# Designing a minibinder against glutaredoxin

An arginine projects from a helix of the target, a glutaredoxin from Pseudomonadota, offering a long stalk and a positively charged tip. A 93-residue minibinder lies across this site, mainly using its second and third helices. Every structure and binding effect described here is inferred by computation, and none is measured.

Target sequence: MAKVEIYTRQTCGFCVRAKMLLQQKQVEFSEISIDEFPEKRAEMIERSQGRMTVPQIFINDKPIGGCDDLFDLHYDGSLDALLNK

Starting binder: GHSSPEEEAAEDAMSPKEVELLANTLINALAAQEGMPLSPQMKKNMDEIVVIFKKQPKMAKLFIKLLEQRKGKLGPEMRKHINDLIAKLKALQ

Modelled complex:
Amino acid sequence: MAKVEIYTRQTCGFCVRAKMLLQQKQVEFSEISIDEFPEKRAEMIERSQGRMTVPQIFINDKPIGGCDDLFDLHYDGSLDALLNK
Amino acid sequence: GHSSPEEEAAEDAMSPKEVELLANTLINALAAQEGMPLSPQMKKNMDEIVVIFKKQPKMAKLFIKLLEQRKGKLGPEMRKHINDLIAKLKALQ
Repeated sequence: MAKVEIYTRQTCGFCVRAKMLLQQKQVEFSEISIDEFPEKRAEMIERSQGRMTVPQIFINDKPIGGCDDLFDLHYDGSLDALLNK
Repeated sequence: GHSSPEEEAAEDAMSPKEVELLANTLINALAAQEGMPLSPQMKKNMDEIVVIFKKQPKMAKLFIKLLEQRKGKLGPEMRKHINDLIAKLKALQ
């Protein structure tokens, strides 16, 4: 089972879009809200090597990027392999 | 070139293309669940969408139009959920 984490904010359309794709892949994922847990914002920036925007997605601790990056992997066919599908 | 407060708010706002992508993603996600009850995750996603567009009334109008154009892909149960969402978004206008 792939370990999937997504950093989000409240009222984030890109976050909703990314979550819908992950839900369609029927994978469990952890949602980490940087609004509810402000200390998690610094964690997100560190893990993403400087990315300051949400969403930020990690699969098996590998930084994937944001919503557009996730959909790029979906469209080029490599996302299922990263998710162990 | 420094960011203004309006530009920082616009960085959180969806562009027309991004609104279209969200609409397509939502419609496709509901179509994939046809014949099943609306999942708790999708209910939460739709509730978040209402909150997002409460802050962006111009983009809410576009999103409504895009949903109306695309809901024909859905069966009657999922179309009912889209119609409920559209009604909530129209109430914000």

All substitutions are in the binder. Each step modifies the parent sequence, meaning the best design so far, and is compared with it.

## Step 1: p.Glu11Asn/p.Gln41Ile

Q: Glu11 in helix 1 has no stable partner, while Gln41 in helix 3 rests against target Gln23. How do asparagine and isoleucine fare in their places?

A: The pair underperforms in silico and is dropped. No reliable binding arrangement emerges, so the cause stays open.

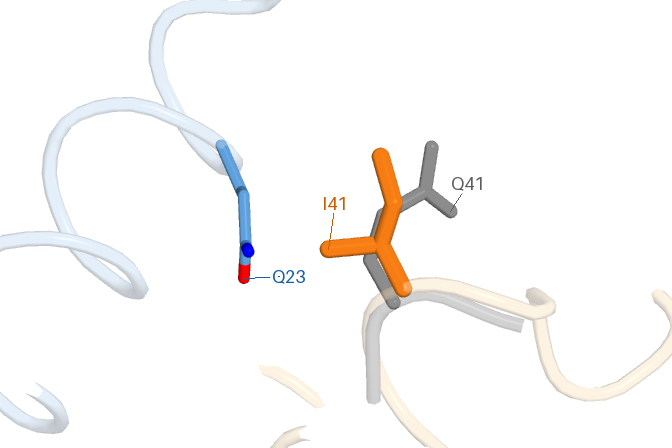
Close-up of p.Gln41Ile near target Gln23, with the old side chain gray, the new one orange and target residues blue. In every panel, a dashed line is a polar contact in that particular model; a bond that most other predictions lack is treated as absent in the text.

## Step 2: p.Asn45Gln

Q: Asn45 in helix 3 touches target Val16 and Met20 and hydrogen-bonds to target Gln23. What does lengthening it to glutamine do?

A: It is predicted to weaken binding, and the parent sequence stays. The complex is uncertain, but the extra methylene may misplace the amide.

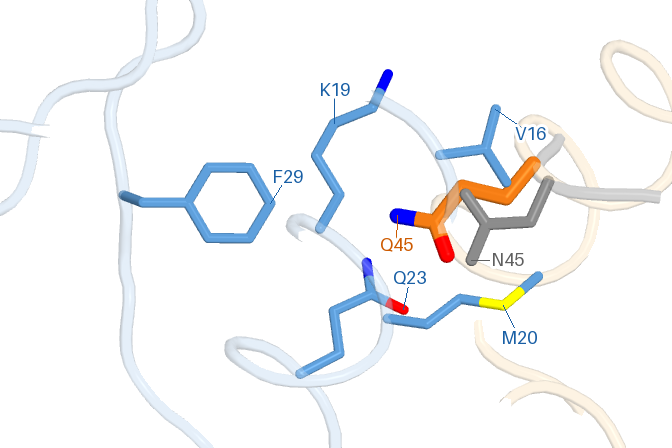
The p.Asn45Gln site with target Val16, Met20 and Gln23.

## Step 3: p.Met42Ile/p.Val51Leu

Q: In helix 3, Met42 lies against target Met20 and Val51 grazes target Thr11. What follows when they become isoleucine and leucine?

A: A predicted loss follows, and neither is kept. Ile42 makes no lasting contact, while Leu51 still grazes target Thr11. The shorter, branched isoleucine probably lacks methionine's reach.

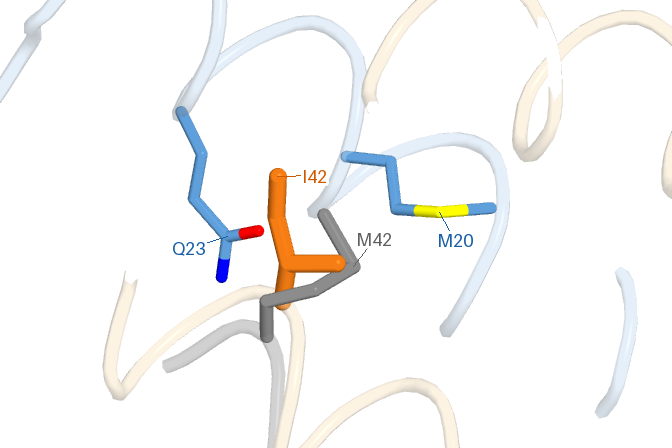
View of p.Met42Ile beside target Met20 and Gln23.

## Step 4: p.Thr25Trp/p.Ala29His

Q: In helix 2, Thr25 hydrogen-bonds to target Arg17 and touches target Met20, while Ala29 meets target Gln24. How do tryptophan and histidine compare?

A: They bring a large predicted loss and are discarded. The binder cannot be placed with confidence, perhaps because two rings crowd a closely fitting helix face.

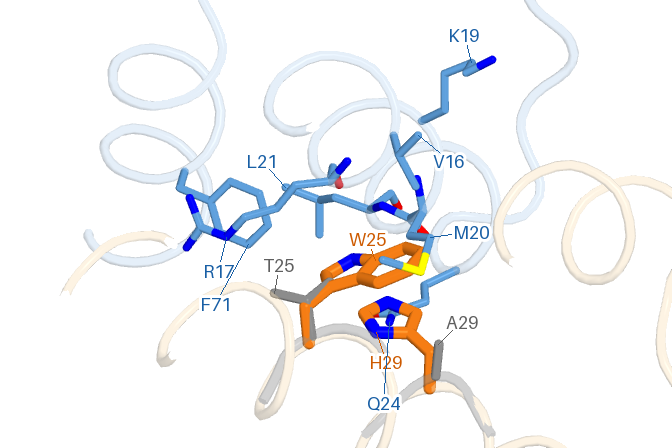
The p.Thr25Trp/p.Ala29His variant laid onto the earlier design's pose, with target Arg17, Met20 and Gln24.

## Step 5: p.Leu21Phe/p.Glu48Phe

Q: Leu21 in helix 2 leans on target Arg17. Glu48 in helix 3 touches target Val16 and forms a salt bridge with target Lys19, near target Glu31. What if both become phenylalanine?

A: The variant badly underperforms in silico and is set aside. No dependable structure shows why, though bulky nonpolar rings may suit these charged neighbors poorly.

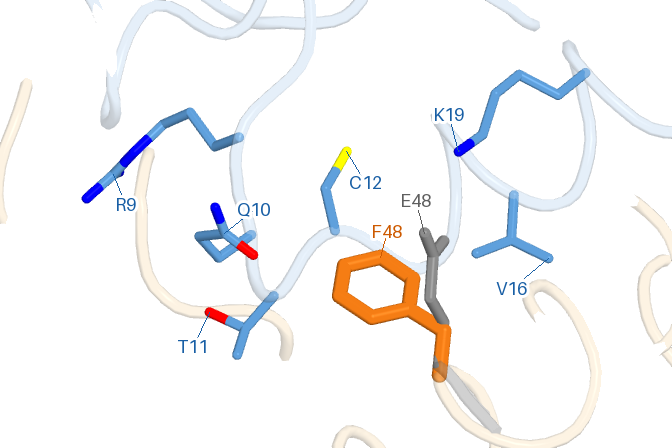
Close-up of p.Glu48Phe with target Gln10, Val16 and Lys19.

## Step 6: p.Leu21Glu

Q: Leu21 offers target Arg17 a nonpolar surface. What happens with negatively charged glutamate there?

A: The predicted gain is large, and this becomes the parent sequence. Glu21 still lies along target Arg17 and adds a salt bridge to it, although binder Ala29 loses its packing against target Gln24. Pairing the charges while preserving contact probably explains the gain.

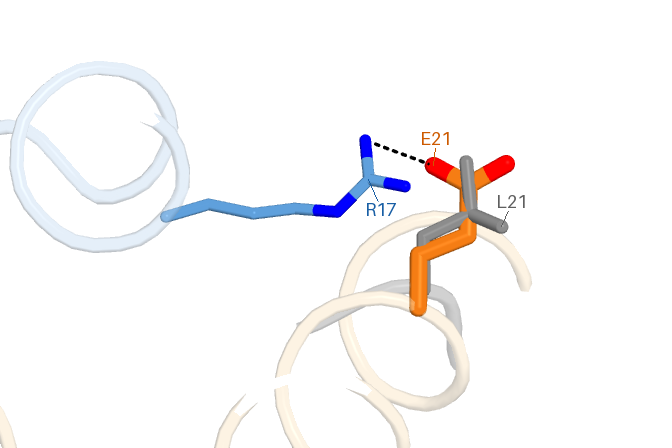
The p.Leu21Glu site facing target Arg17.

## Step 7: p.Ser3Leu/p.Ile49Leu

Q: Ser3, in the N-terminal loop, has no regular partner, and Ile49 in helix 3 touches target Val16. What does leucine at both positions do?

A: The pair is predicted to strengthen binding and is carried forward. Leu3 reaches target Arg41, Leu49 stays on target Val16, and binder Lys55 gains a hydrogen bond to target Thr11. Either added loop contact or a better fit in helix 3 could be responsible.

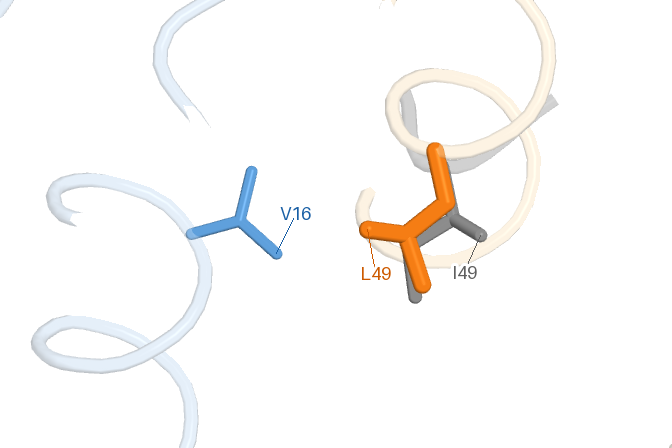
View of p.Ile49Leu against target Val16.

## Step 8: p.His2Gly/p.Glu11Arg

Q: Loop residue His2 makes no persistent contact, while Glu11 now forms a salt bridge with target Arg9 and touches target Thr53. How do glycine and a charge reversal to arginine fare?

A: Predicted binding is essentially unchanged, so the parent sequence stays. Gly2 remains unengaged, Arg11 lies against target Arg9 despite their like charges, and binder Lys55 loses its hydrogen bond. This salt bridge seems to contribute little.

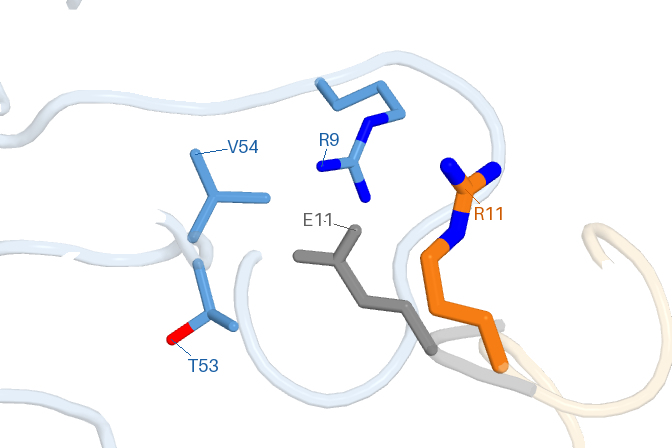
Close-up of p.Glu11Arg with target Arg9, Thr53 and Val54.

## Step 9: p.Glu21Leu/p.Asn45Leu

Q: Glu21 pairs with target Arg17, close to the like charge of target Asp68. Asn45 contacts target Val16, Met20 and Gln23. What if both become leucine?

A: The result is a tie in silico, and neither is adopted. Leu21 gives up the salt bridge, while Leu45 trades a hydrogen bond for packing across target Val16, Lys19 and Met20. Binder Leu49 and Ile52 also gain contacts. Since Leu21 undoes step 6, Leu45 plausibly offsets that cost.

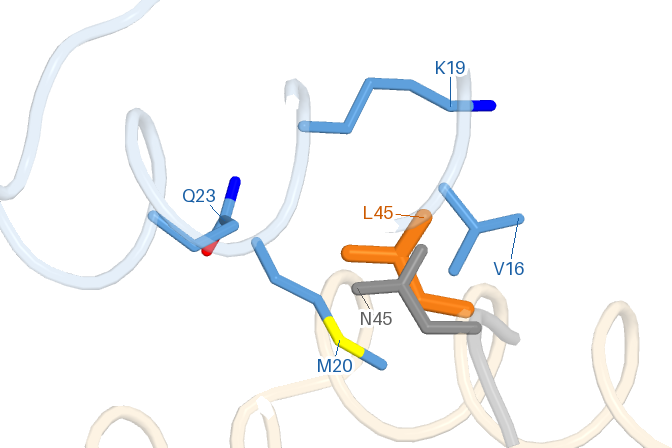
The p.Asn45Leu site among target Val16, Lys19, Met20 and Gln23.

## Step 10: p.Glu8Gln/p.Glu11Arg

Q: In helix 1, Glu8 skims target Arg9, and Glu11 pairs with it while touching target Thr53. What comes of glutamine and arginine here?

A: No clear change is predicted, and the parent sequence stands. Gln8 settles against target Arg9 and Arg11 against target Thr53. Binder positions 11 and 12 both lose their salt bridges, again suggesting that this charge pairing is dispensable.

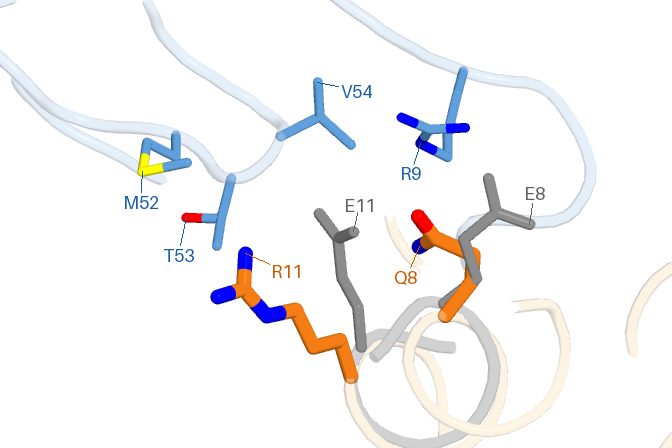
View of p.Glu8Gln/p.Glu11Arg near target Arg9 and Thr53.

## Step 11: p.Glu21Lys/p.Gln41Met

Q: Glu21 pairs with target Arg17 near target Asp68, and Gln41 touches target Gln23. How do lysine and methionine compare?

A: They perform about equally in silico and are not kept. Lys21 lies along target Arg17 without a salt bridge, and Met41 touches target Gln23 and Phe29. That added contact, or relief of repulsion from target Asp68, may compensate for the lost pairing.

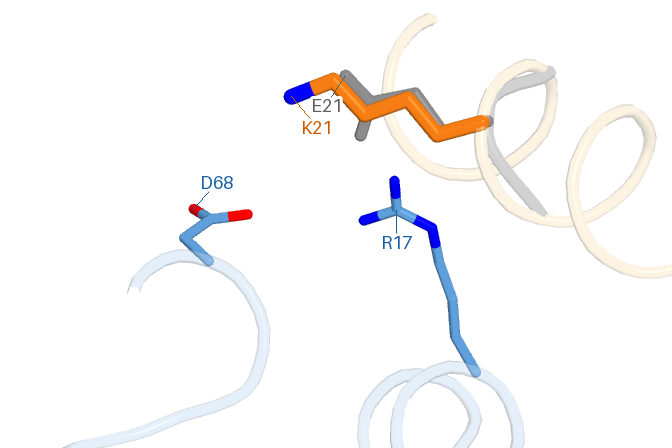
Close-up of p.Glu21Lys with target Arg17 and Asp68.

## Step 12: p.Ala13Arg/p.Asn45Leu

Q: Loop residue Ala13 brushes target Phe14, while Asn45 holds a polar amide beside target Val16, Met20 and Gln23. What do arginine and leucine do with Glu21 in place?

A: The variant outperforms in silico and becomes the parent sequence. Arg13 only brushes target Phe14, whereas Leu45 covers target Val16, Lys19 and Met20. Target Met20 gains binder Leu49 as a partner and loses binder Thr25. Together with step 9, this points to nonpolar packing by Leu45, although it is not tested alone.

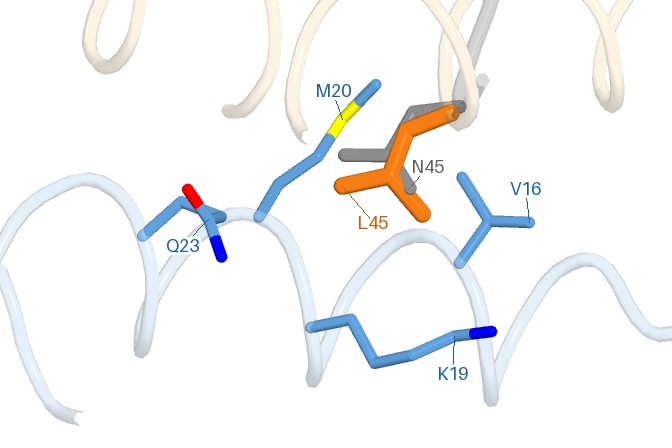
View of p.Asn45Leu beside target Val16, Lys19 and Met20.

## Step 13: p.Ala29Gln

Q: Ala29 in helix 2 now makes only glancing contact with target Met20 and Gln24. What does the longer glutamine do?

A: It is predicted to weaken binding sharply, so alanine stays. Gln29 touches target Met20 and hydrogen-bonds to its backbone, but contacts shift elsewhere: binder Thr25, Gln41 and Leu49 lose target Phe71, Gln23 and Met20, respectively. The extra bulk may push the helices out of position.

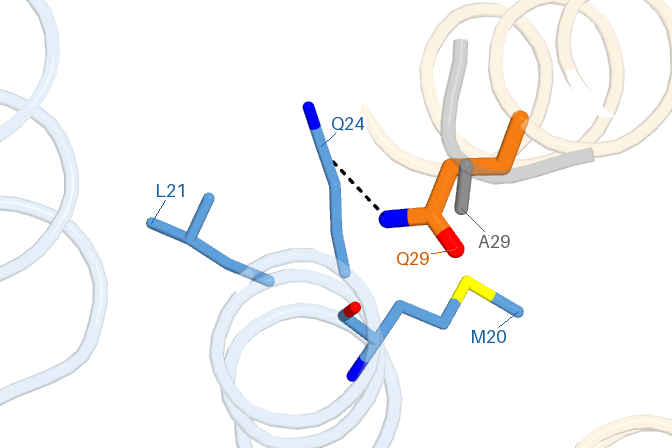
The p.Ala29Gln site with target Met20, Leu21 and Gln24.

## Step 14: p.Glu21Asp/p.Met42Leu

Q: Glu21 both lies along and pairs with target Arg17, and Met42 touches target Met20 and Gln23. How do the chemically similar aspartate and leucine fare?

A: A large predicted loss rules the pair out. Leu42 keeps both partners, but Asp21 merely grazes target Arg17 and Tyr75. Aspartate is probably too short to provide either the salt bridge or the packing that leucine and lysine retain.

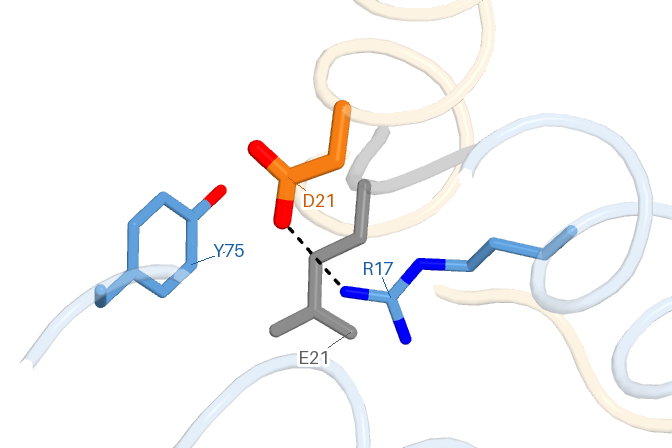
Close-up of p.Glu21Asp near target Arg17 and Tyr75.

## Step 15: p.Glu6Lys/p.Asn28Asp

Q: Glu6 in helix 1 has no settled contact, and Asn28 in helix 2 skims target Gln24. What happens with lysine and aspartate?

A: Predicted binding holds level, and the parent sequence remains. Neither position changes its contacts, so both are probably too peripheral for charge to matter much.

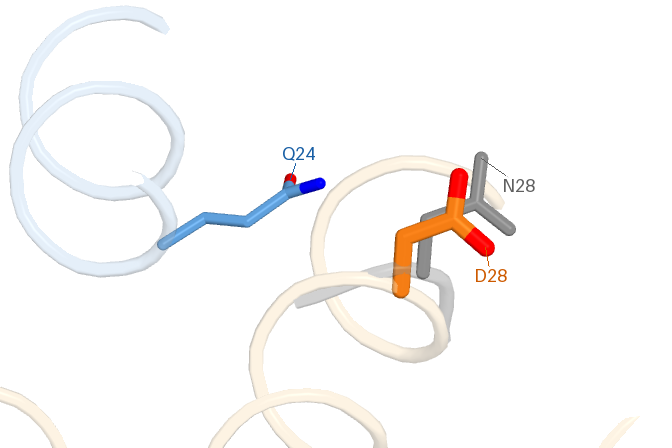
View of p.Asn28Asp beside target Gln24.

## Step 16: p.Leu22Val/p.Leu45Phe

Q: Leu22 in helix 2 touches target Arg17, and Leu45 spans target Val16, Lys19 and Met20. What if the first shrinks to valine and the second grows to phenylalanine?

A: The pair underperforms in silico and is dropped. Val22 keeps its partner and Phe45 adds target Gln23, but binder Met14 loses target Gly13 and Phe14, and binder Leu49 loses target Met20. Either size change could disturb the fit.

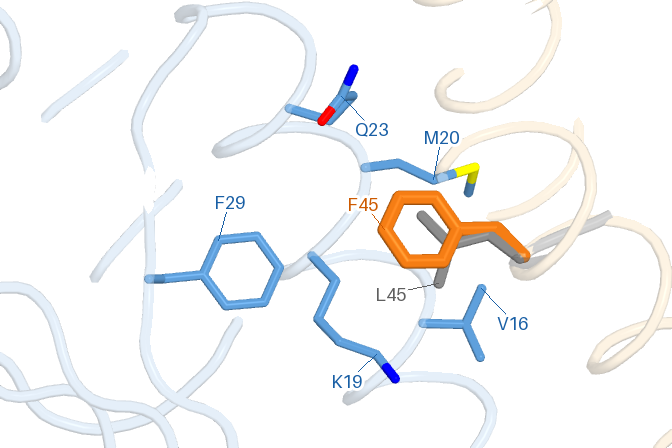
The p.Leu45Phe site among target Val16, Lys19, Met20 and Gln23.

## Step 17: p.Leu22Phe

Q: Leu22 rests against target Arg17. What does an aromatic ring do in its place?

A: The predicted loss is large, and leucine is retained. Phe22 touches target Gly13, Val16, Arg17 and Met20, while binder Met14 loses target Phe14. The ring may act as a wedge, touching more residues because it is crowded.

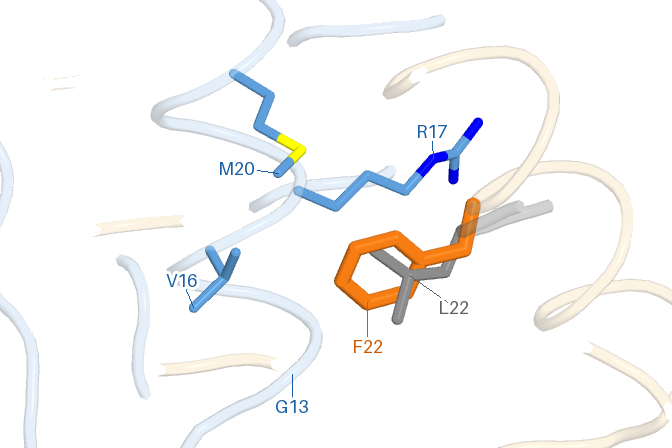
Close-up of p.Leu22Phe with target Gly13, Val16, Arg17 and Met20.

## Step 18: p.Glu7Asn/p.Leu45Gln

Q: Glu7 in helix 1 has no consistent partner, while Leu45 covers target Val16, Lys19 and Met20. How do asparagine and glutamine compare?

A: They are predicted to weaken binding and are left behind. Asn7 stays unengaged, Gln45 loses target Val16, and binder Met14 and Ile52 also shed contacts. A polar amide on a largely nonpolar patch is the likelier cause.

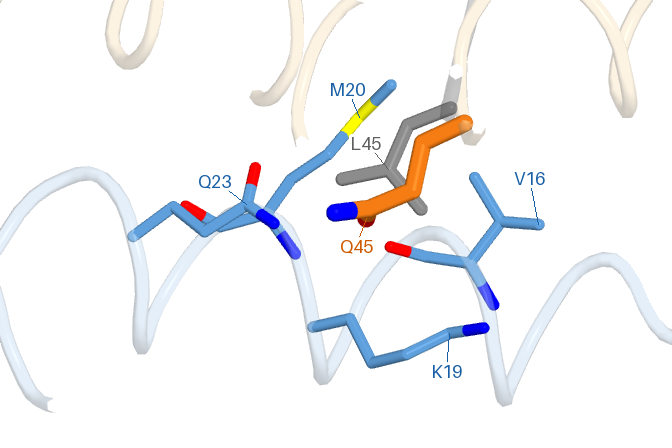
View of p.Leu45Gln near target Val16, Lys19 and Met20.

## Step 19: p.Glu48Gln/p.Ile52Val

Q: In helix 3, Glu48 touches target Val16 and pairs with target Lys19, while Ile52 meets target Thr11, Cys12 and Val16. What do neutral glutamine and smaller valine do?

A: They give a predicted gain and are carried forward. Gln48 keeps target Val16 and hydrogen-bonds to target Lys19 and the backbone of target Gln10. Val52 sits on target Thr11 and Gly13, and binder Asp12 replaces Lys55 in hydrogen-bonding to that threonine. An amide can donate hydrogen bonds where a carboxylate cannot, and valine may fit the target loop better, but their contributions cannot be separated.

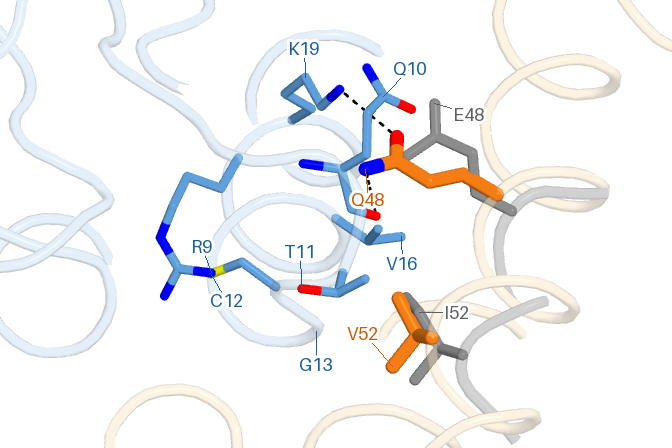
Close-up of p.Glu48Gln/p.Ile52Val with target Gln10, Thr11, Gly13, Val16 and Lys19.

## The resulting design

The best design overall comes from step 19 and carries p.Ser3Leu/p.Ala13Arg/p.Leu21Glu/p.Asn45Leu/p.Glu48Gln/p.Ile49Leu/p.Ile52Val. It far outperforms the starting binder in silico, and its interface is modelled with confidence.

Final binder: GHLSPEEEAAEDRMSPKEVEELANTLINALAAQEGMPLSPQMKKLMDQLVVVFKKQPKMAKLFIKLLEQRKGKLGPEMRKHINDLIAKLKALQ

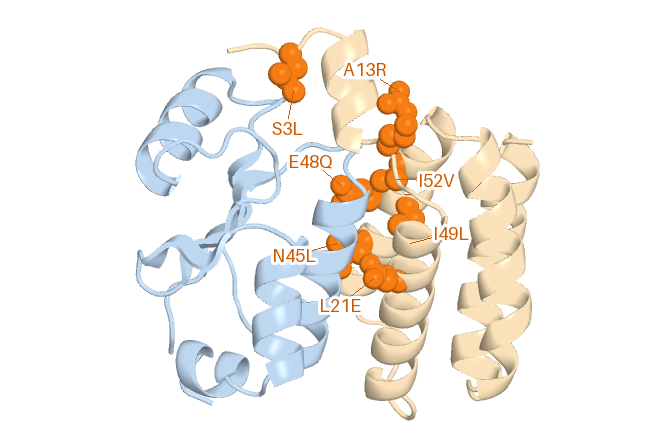
The whole final complex, with the target pale blue, the binder pale orange and side chains that differ from the start as orange spheres.

## What this target wants from a binder

Around target Arg17, the predictions favor a side chain at binder position 21 long enough to lie along the arginine. Glutamate, which also forms a salt bridge, has the best support, with Leu22 and Thr25 alongside it.

Over target Val16 and Met20, they favor flexible or medium-sized nonpolar binder residues: Leu26, Met42, Leu45 and Leu49. Beside the target loop around Thr11, they favor binder Gln48 and Val52 together, a neutral hydrogen-bonding group next to a compact hydrophobe. The charge changes tried in helix 1 appear to matter little.

The predictions argue against added bulk at binder positions 22 and 29. With less certainty, because the substitutions come in pairs, they also disfavor tryptophan at 25, aspartate at 21, isoleucine at 42 and phenylalanine at 21, 45 or 48. Glutamine at 45 is disfavored both alone and in combination. A new local contact seems useful only when the rest of the interface stays seated.